The target was a bacterial protein annotated as "transcription activator effector binding".

Target sequence: MSELALHIERLPRMHVATVRAVSATPEKDAWQKLRAWAEPRGLLRQPKLHPVFGFNNPGPAPGHSAYGYEFWIRVDPHSHPAGDVELKEFPGGLYAVTTCRLVSDPAGPLGEVWRRLWDQVQAGPYRWRRTHELEHPHDPLATDAVMVLDLYLPIEPCETPPEPPPSDPQGDPDAA

Starting minibinder: MDELLSRIKKYTLRLENKKDIIKELSKVLIPEDFELYVEELTKAKEKGEPSISFEIPLNSAFIKEDILEKYQ

A model of the two together, with the target as the first chain:
């Protein structure tokens, strides 16, 4: 049994340029929009100054043939985006973070890494904060074969820490 | 990013369990996504359907997958 390596990070308040697509392939469609705007401006070549985040918005649901994906890229607050690109303020906040290869990660496929991150957070002193779960590519221009993501699960401290599990292996549930 | 969509899973949920499904989904979905689920499950139940079928990409349904599989 192996645990994910994770750390706690506070994302700062930042200004972001945003794009979103709703389609059968919204990740691809939203990426094409972001790249068309950000690449000529040189933003994607400086990923530490202009980090990119992605998330489902909306996620897939019954009765809907399409779903959404939204990208943010950090920008100067005096930026003047146009067309489909909107300027938004992201308030930041506290996140549990793990790193995952998009393809062939040792911990499994992307969805399994998200599930492990969720489970590991719920077992500790934090709970899920009910907002978007963010995917941050280390190099947004990498191909999928070598893409590395940080997965950002929004969290908040628990008011009451979880009680340790009982240590009796023979089915006696009294752990007091 | 294109390869994230390689797996889609189909679910068929029995609507006799609608109340329990909604209760569990409320714990793992943001409000906007939760309302989409409630709307569609309720519409199908009001039409007298015994079940509802749909497809979801696996990367966006990790906790929802456990719940959706439980009530198939």
């Amino acid at each position: 049994m192996s645990e994910l390596a994770l750390h706690i990070e506070r994302l700062p308040r930042m200004h972001v340029a945003t794009v979103r697509a709703v389609s059968a392939t919204p990740e691809k469609d939203a990426w094409q929009k972001l790249r068309a705007w950000a690449e000529p401006r040189g933003l994607l070549r400086q990923p530490k100054l202009h980090p990119v985040f992605g998330f489902n918005n909306p996620g897939p649901a019954p009765g809907h043939s399409a779903y959404g994906y939204e990208f943010w890229i950090r920008v100067d607050p005096h930026s003047h985006p146009a067309g489909d690109v909107e300027l938004k303020e992201f308030p930041g906040g506290l996140y549990a973070v793990t790193t995952c290869r998009l393809v062939s990660d040792p911990a499994g496929p992307l969805g399994e890494v998200w599930r492990r991150l969720w489970d590991q957070v719920q077992a500790g002193p934090y709970r899920w904060r009910r907002t978007h779960e963010l995917e941050h590519p280390h190099d947004p221009l990498a191909t999928d074969a070598v893409m590395v993501l940080d997965l950002y699960l929004p969290i908040e401290p628990c008011e009451t820490p979880p009680e340790p599990p009982p240590s009796d292996p023979q089915g006696d549930p009294d752990a007091a | 990013m294109d390869e994230l969509l390689s797996r889609i899973k189909k679910y068929t949920l029995r609507l006799e369990n609608k109340k329990d499904i909604i209760k569990e989904l409320s714990k793992v979905l943001i409000p906007e996504d939760f309302e989409l689920y409630v709307e569609e499950l309720t519409k199908a139940k009001e039409k007298g359907e015994p079940s509802i079928s749909f497809e979801i990409p696996l990367n966006s349904a990790f906790i929802k997958e456990d719940i959706l599989e439980k009530y198939q």

All structures were computed rather than measured, so every effect on binding should be read as a prediction.

The first design carried D33T+F34L+I63R. In the starting binder, Asp33 hydrogen-bonded to the backbone of target Gly59, Phe34 grazed target Arg130, and Ile63 lay against target Trp118. The model suggested that these mutations left affinity far lower than before. Thr33 kept the hydrogen bond, Leu34 remained marginal, and Arg63 retained the tryptophan contact while adding a salt bridge to target Glu133. These contacts did not explain the loss, and the starting design remained the running best.

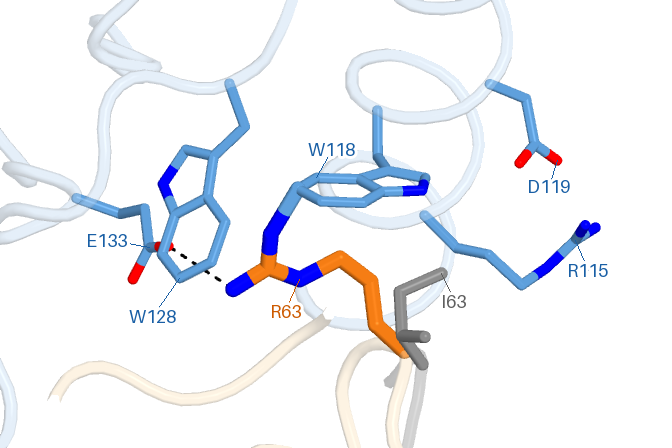
I63R near target Trp118 and Glu133, with the old side chain gray, the new one orange and target residues blue. Only one of the repeated predictions is pictured each time, with dashes for its possible hydrogen bonds; only those that persist from model to model count as bonds in the text.

I56Y+F62D replaced binder Ile56, a strand residue resting on target Pro60, and Phe62, which reached from the third helix to target Gly111, Trp114 and Glu133. I read the prediction as a large loss for binding. The variant could not be placed reliably, but aspartate may have been a poor substitute for a ring lying between a tryptophan and a glutamate.

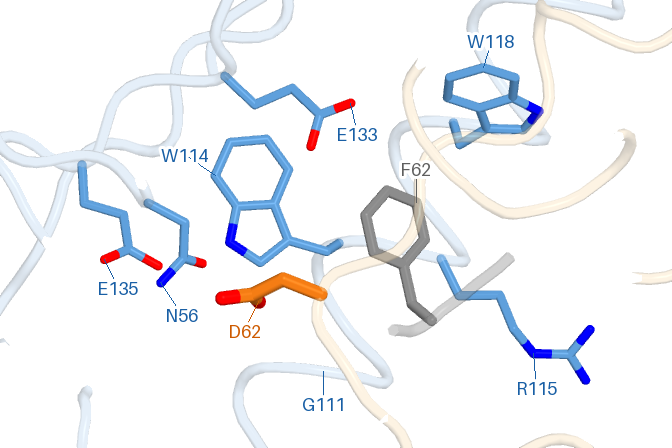
F62D, overlaid on the earlier pose, near target Trp114 and Glu133.

P31S+P57W+F62V altered the same phenylalanine and two binder prolines: Pro31, against target Arg130, and Pro57, against target Pro60 and Tyr67. With these mutations, the complex was expected to be far less stable. No dependable binding mode emerged. Loss of aromatic surface or of proline rigidity could have contributed.

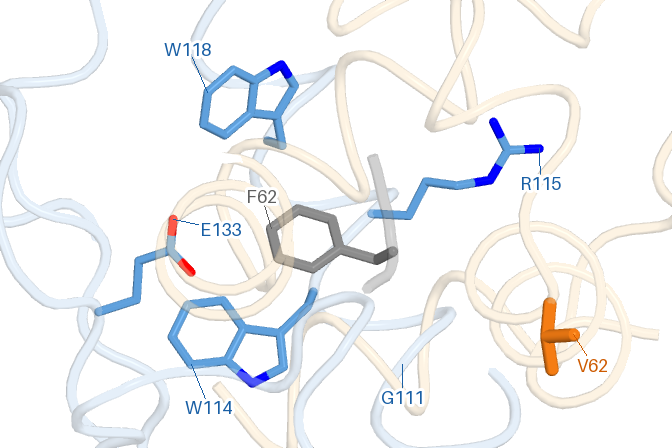
F62V, overlaid on the earlier pose, near target Gly111 and Trp114.

M1R+D2H+I30N changed three loop residues of the binder. Met1 made a backbone hydrogen bond to target Asp144, Asp2 brushed target Lys28, and Ile30 nestled against target Trp128, Arg130 and Thr131. Modelled affinity fell sharply. The geometry was uncertain, although a polar asparagine plausibly failed to replace the hydrophobic packing of isoleucine.

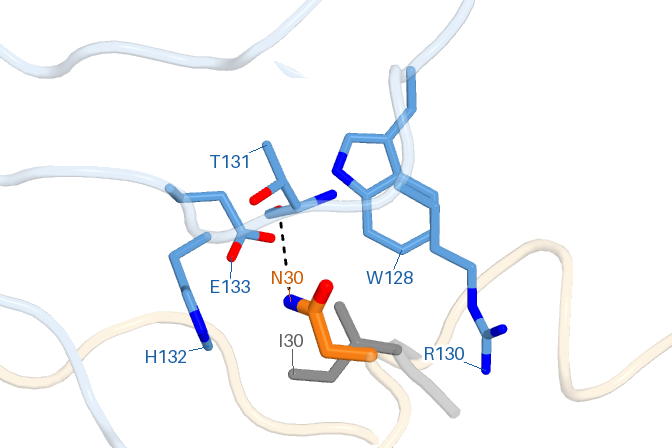
I30N beside target Trp128, Arg130 and Thr131.

K45A+F62H+I63K combined a mutation at binder Lys45, which had no persistent target contact, with two at the residues covering target Trp114 and Trp118. As I saw it, this was a heavy predicted loss for binding. Without a trustworthy pose, the contributions of the three mutations could not be separated.

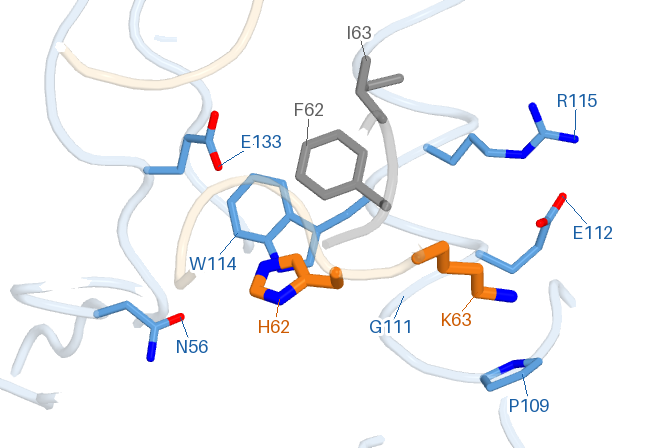
F62H+I63K, overlaid on the earlier pose, near target Trp114, Arg115 and Glu133.

D2R+V28M+I52M replaced binder Val28, which leaned on target Trp118 from the first helix, together with Asp2 and Ile52, which only skimmed target Lys28 and Pro62, respectively. A binder acquiring all three was predicted to form a much less stable complex. Its placement was unresolved, so repulsion between the new arginine and target Lys28 was only one possibility.

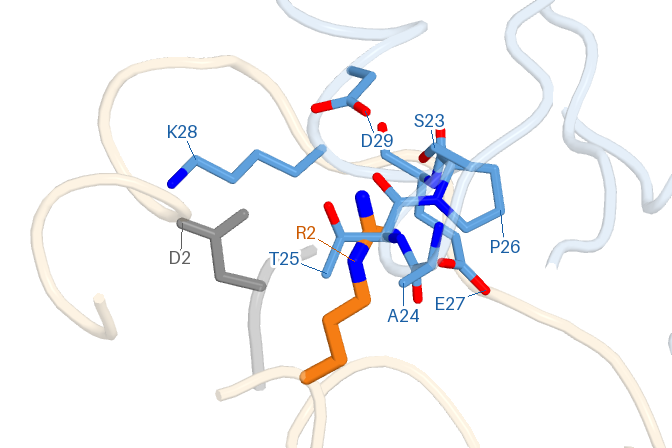
D2R, overlaid on the earlier pose, near target Glu27 and Lys28.

L4I+D66E mutated binder Leu4, in faint contact with target Leu102, and Asp66, salt-bridged to target Arg115. The model put affinity far below that of the running best. Both substitutions were chemically conservative, and no reliable structure was available to explain their cost.

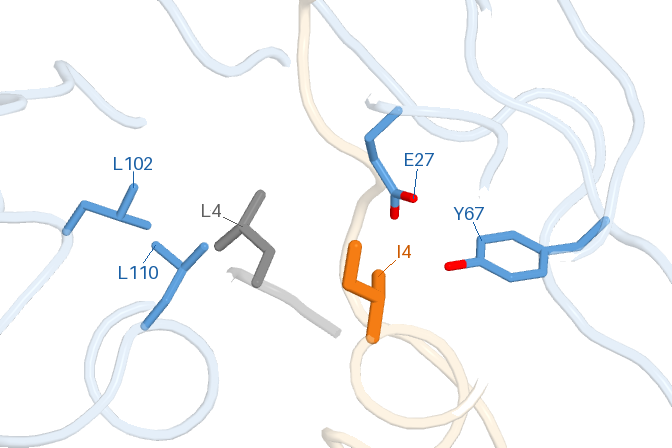
L4I, overlaid on the earlier pose, near target Leu102 and Leu110.

I30K+L36Y+Y37R changed the binder's isoleucine beside target Trp128 and two residues of its second helix. Leu36 touched target Ala61, while Tyr37 covered target Ala61 and Pro62 and hydrogen-bonded to the Pro60 backbone. I took the computed result as a severe loss for binding. The new contacts could not be assigned, but placing charges at two packing sites may have disrupted both.

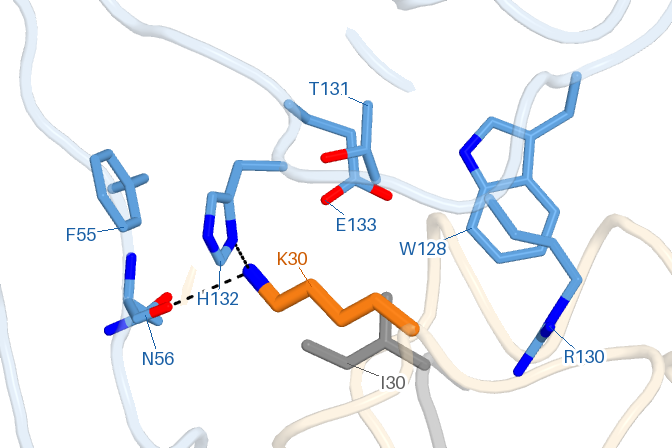
I30K beside target Trp128, Arg130 and Thr131.

K27I+L36F+S60H involved binder Lys27, at the fringe of target Trp118 and Trp128, Leu36, on target Ala61, and Ser60, on target Pro60. Given these mutations, the predicted complex was far less stable. Phe36 additionally reached target Pro58, and His60 hydrogen-bonded to target Glu27 and Asn56 and met Tyr67. However, position 60 no longer rested on target Pro60, and binder Glu40 lost target Gly63. The larger side chains perhaps disturbed the fit along this loop. The starting design was still the running best.

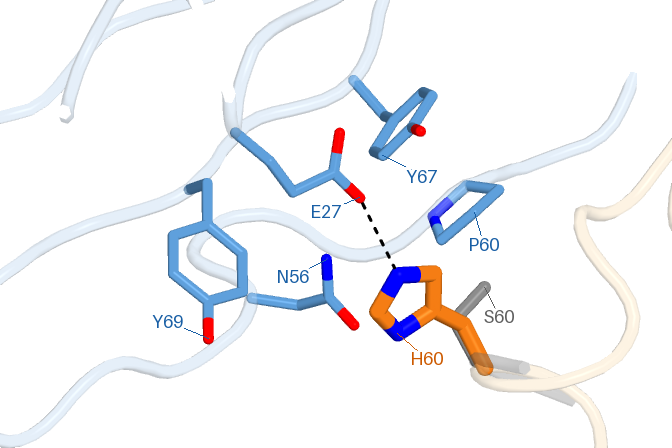
S60H among target Glu27, Asn56, Pro60 and Tyr67.

D2F+Y37W replaced the binder's aspartate near target Lys28 and its tyrosine on the target's Pro60–Pro62 stretch. The model suggested that the pair left affinity higher than before, and this design became the running best. In a shifted pose, Phe2 settled against target Glu27, Tyr69, Phe71 and Leu149 and made a backbone hydrogen bond to Asp144, while Trp37 preserved the tyrosine's contacts. Covering this largely hydrophobic patch with Phe2 was a likely benefit, though neither mutation was tested alone.

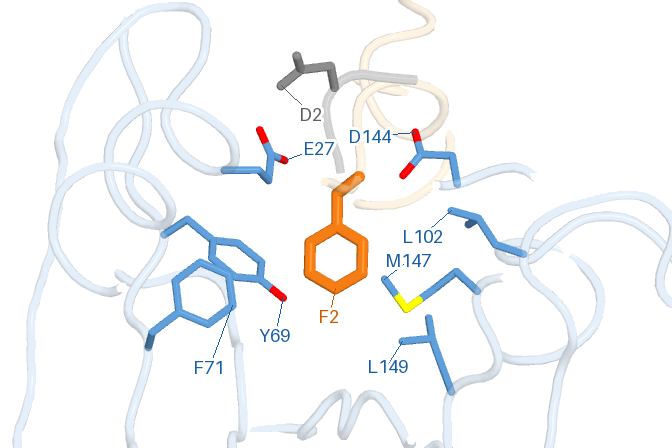
D2F near target Tyr69, Phe71 and Leu149, with the old binder overlaid on the new pose.

E40G+I56V shortened binder Glu40, which now lay along target Pro62, Gly63 and His64 and hydrogen-bonded to the histidine, and Ile56, on target Pro60. To my eye, the prediction showed essentially no change in binding, and neither mutation was kept. Val56 still met the proline, Gly40 made little contact, and binder Leu36 and Ile30 gained target His64 and His132, respectively, possibly compensating for the missing glutamate.

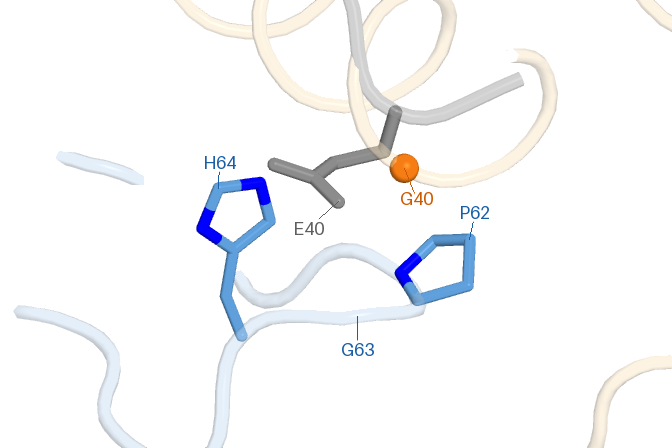
E40G beside target Pro62, Gly63 and His64.

I8K+E40G+L58A removed the same glutamate along with binder Ile8 and Leu58, neither of which touched the target consistently. With this set, the complex was expected to be more stable, and all three passed into the running best. Lys8 hydrogen-bonded to the backbone of target Ala24 and lay against Tyr67, whereas Gly40 and Ala58 scarcely reached the target. The pose shifted, bringing binder Met1 to target Leu141 and binder Phe2 to target Pro137 and Met147, at the expense of some other contacts. The long lysine and the reseated N-terminus may both have helped.

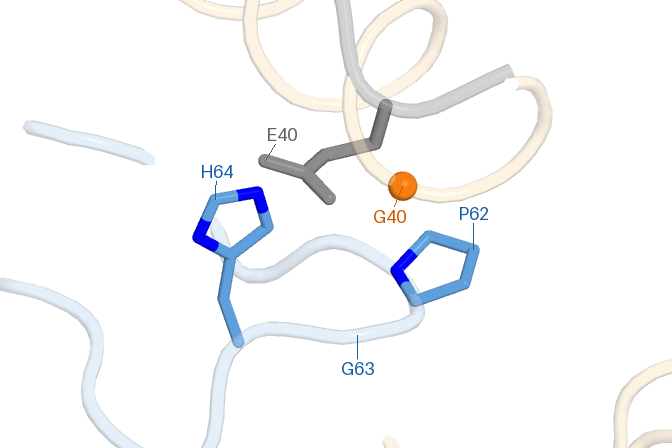
E40G with target Pro62, Gly63 and His64.

K18I+F62E+I63K changed binder Lys18, which lacked a steady contact, Phe62, then against target Gly111, Trp114, Arg115, Trp118 and Glu133, and Ile63, on target Trp118. Modelled affinity stayed about where it was, and the running best was retained. Ile18 remained uninvolved. Glu62 packed only against target Trp114 and sat near the like charges of Glu133 and Glu135, whereas Lys63 spanned target Trp118 and Trp128 and salt-bridged to Glu133. Opposing effects at the two positions may have cancelled.

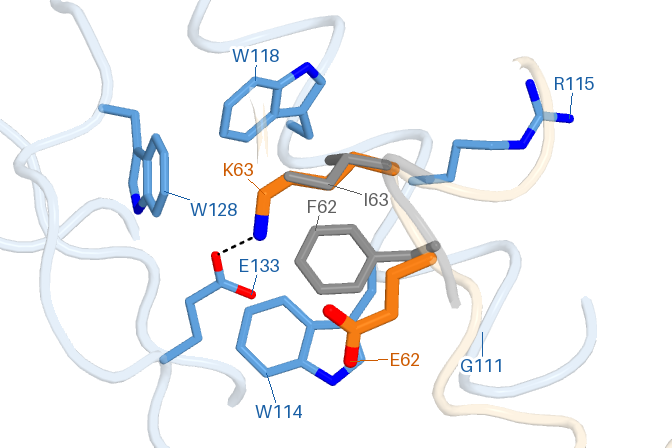
F62E+I63K among target Trp114, Trp118, Trp128 and Glu133.

I30S+G40E+F62R replaced the binder's Ile30 and Phe62, seated against target Trp128 and Trp114, respectively, and Gly40, in slight contact with target Pro62 and His64. I judged this a large predicted loss for binding, and it was not carried forward. Glu40 regained its hydrogen bond to target His64, but Ser30 and Arg62 made almost no contact, and binder Lys8 lost its bond to target Ala24. Giving up two hydrophobic anchors probably outweighed what was recovered.

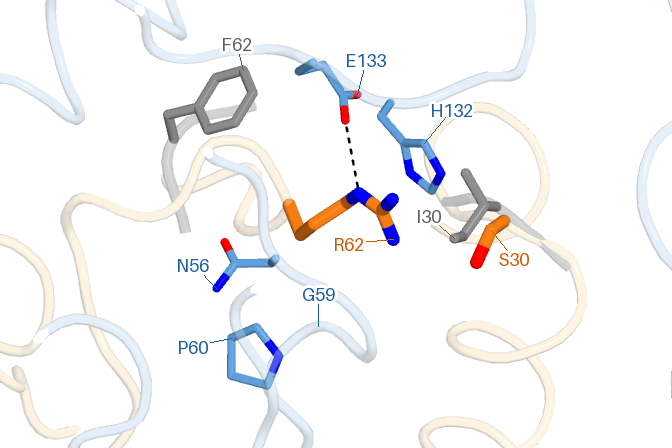
F62R+I30S near target Asn56, His132 and Glu133, with the old binder overlaid on the new pose.

I63K alone replaced the binder's isoleucine on target Trp118. Once the binder acquired it, the complex was predicted to be more stable, giving a new running best. Lys63 lay against target Trp118 and Trp128 and paired with Glu133, while binder Phe62 gained target Leu153. Lysine apparently suited the site by offering an aliphatic stem to the rings and a positive tip to the carboxylate. This suggested that K18I+F62E had earlier masked its benefit. Arginine had formed the same salt bridge in D33T+F34L+I63R, but its own effect was never isolated.

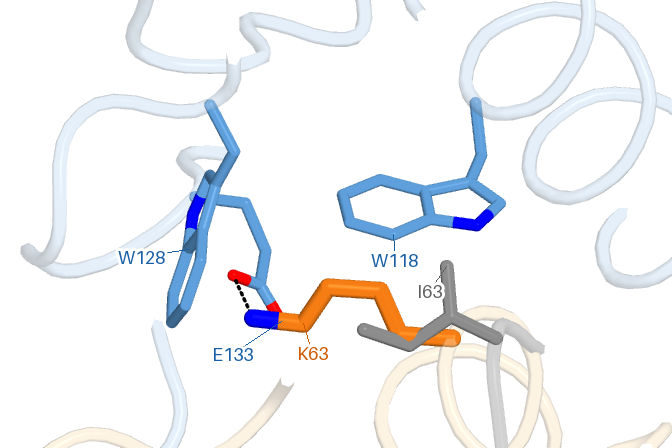
I63K beside target Trp118, Trp128 and Glu133.

The best design overall carried D2F+I8K+Y37W+E40G+L58A+I63K. It had a confidently modelled interface and was predicted to bind far better than the start.

Final sequence: MFELLSRKKKYTLRLENKKDIIKELSKVLIPEDFELWVEGLTKAKEKGEPSISFEIPANSAFKKEDILEKYQ

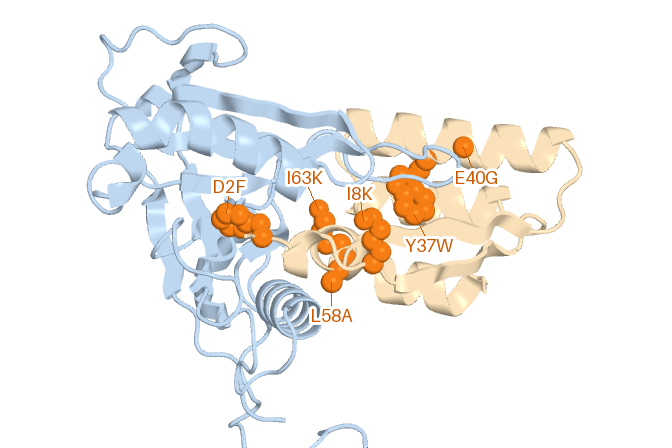
The final complex, with the target pale blue, the binder pale orange and side chains differing from the start as orange spheres.

Taken together, the predictions favored a binder that met the target's Trp114, Trp118 and Trp128 with hydrophobic Ile30, aromatic Phe62 and Lys63, the last paired with target Glu133, while binder Asp66 paired with target Arg115. Along the target's Pro58–His64 loop, they favored hydrogen bonds to the backbone from binder Asp33 and Trp37, nonpolar packing from Leu36, Ile56 and Pro57, and a small residue at binder position 60; position 40 needed no side chain. Near the binder's N-terminus, they favored an aromatic residue at position 2 against target Phe71 and Met147, and a lysine at position 8 reaching target Ala24. They argued against polar residues at binder position 30 and against giving up Phe62. Of all these preferences, only that for Lys63 rested on a mutation tested alone.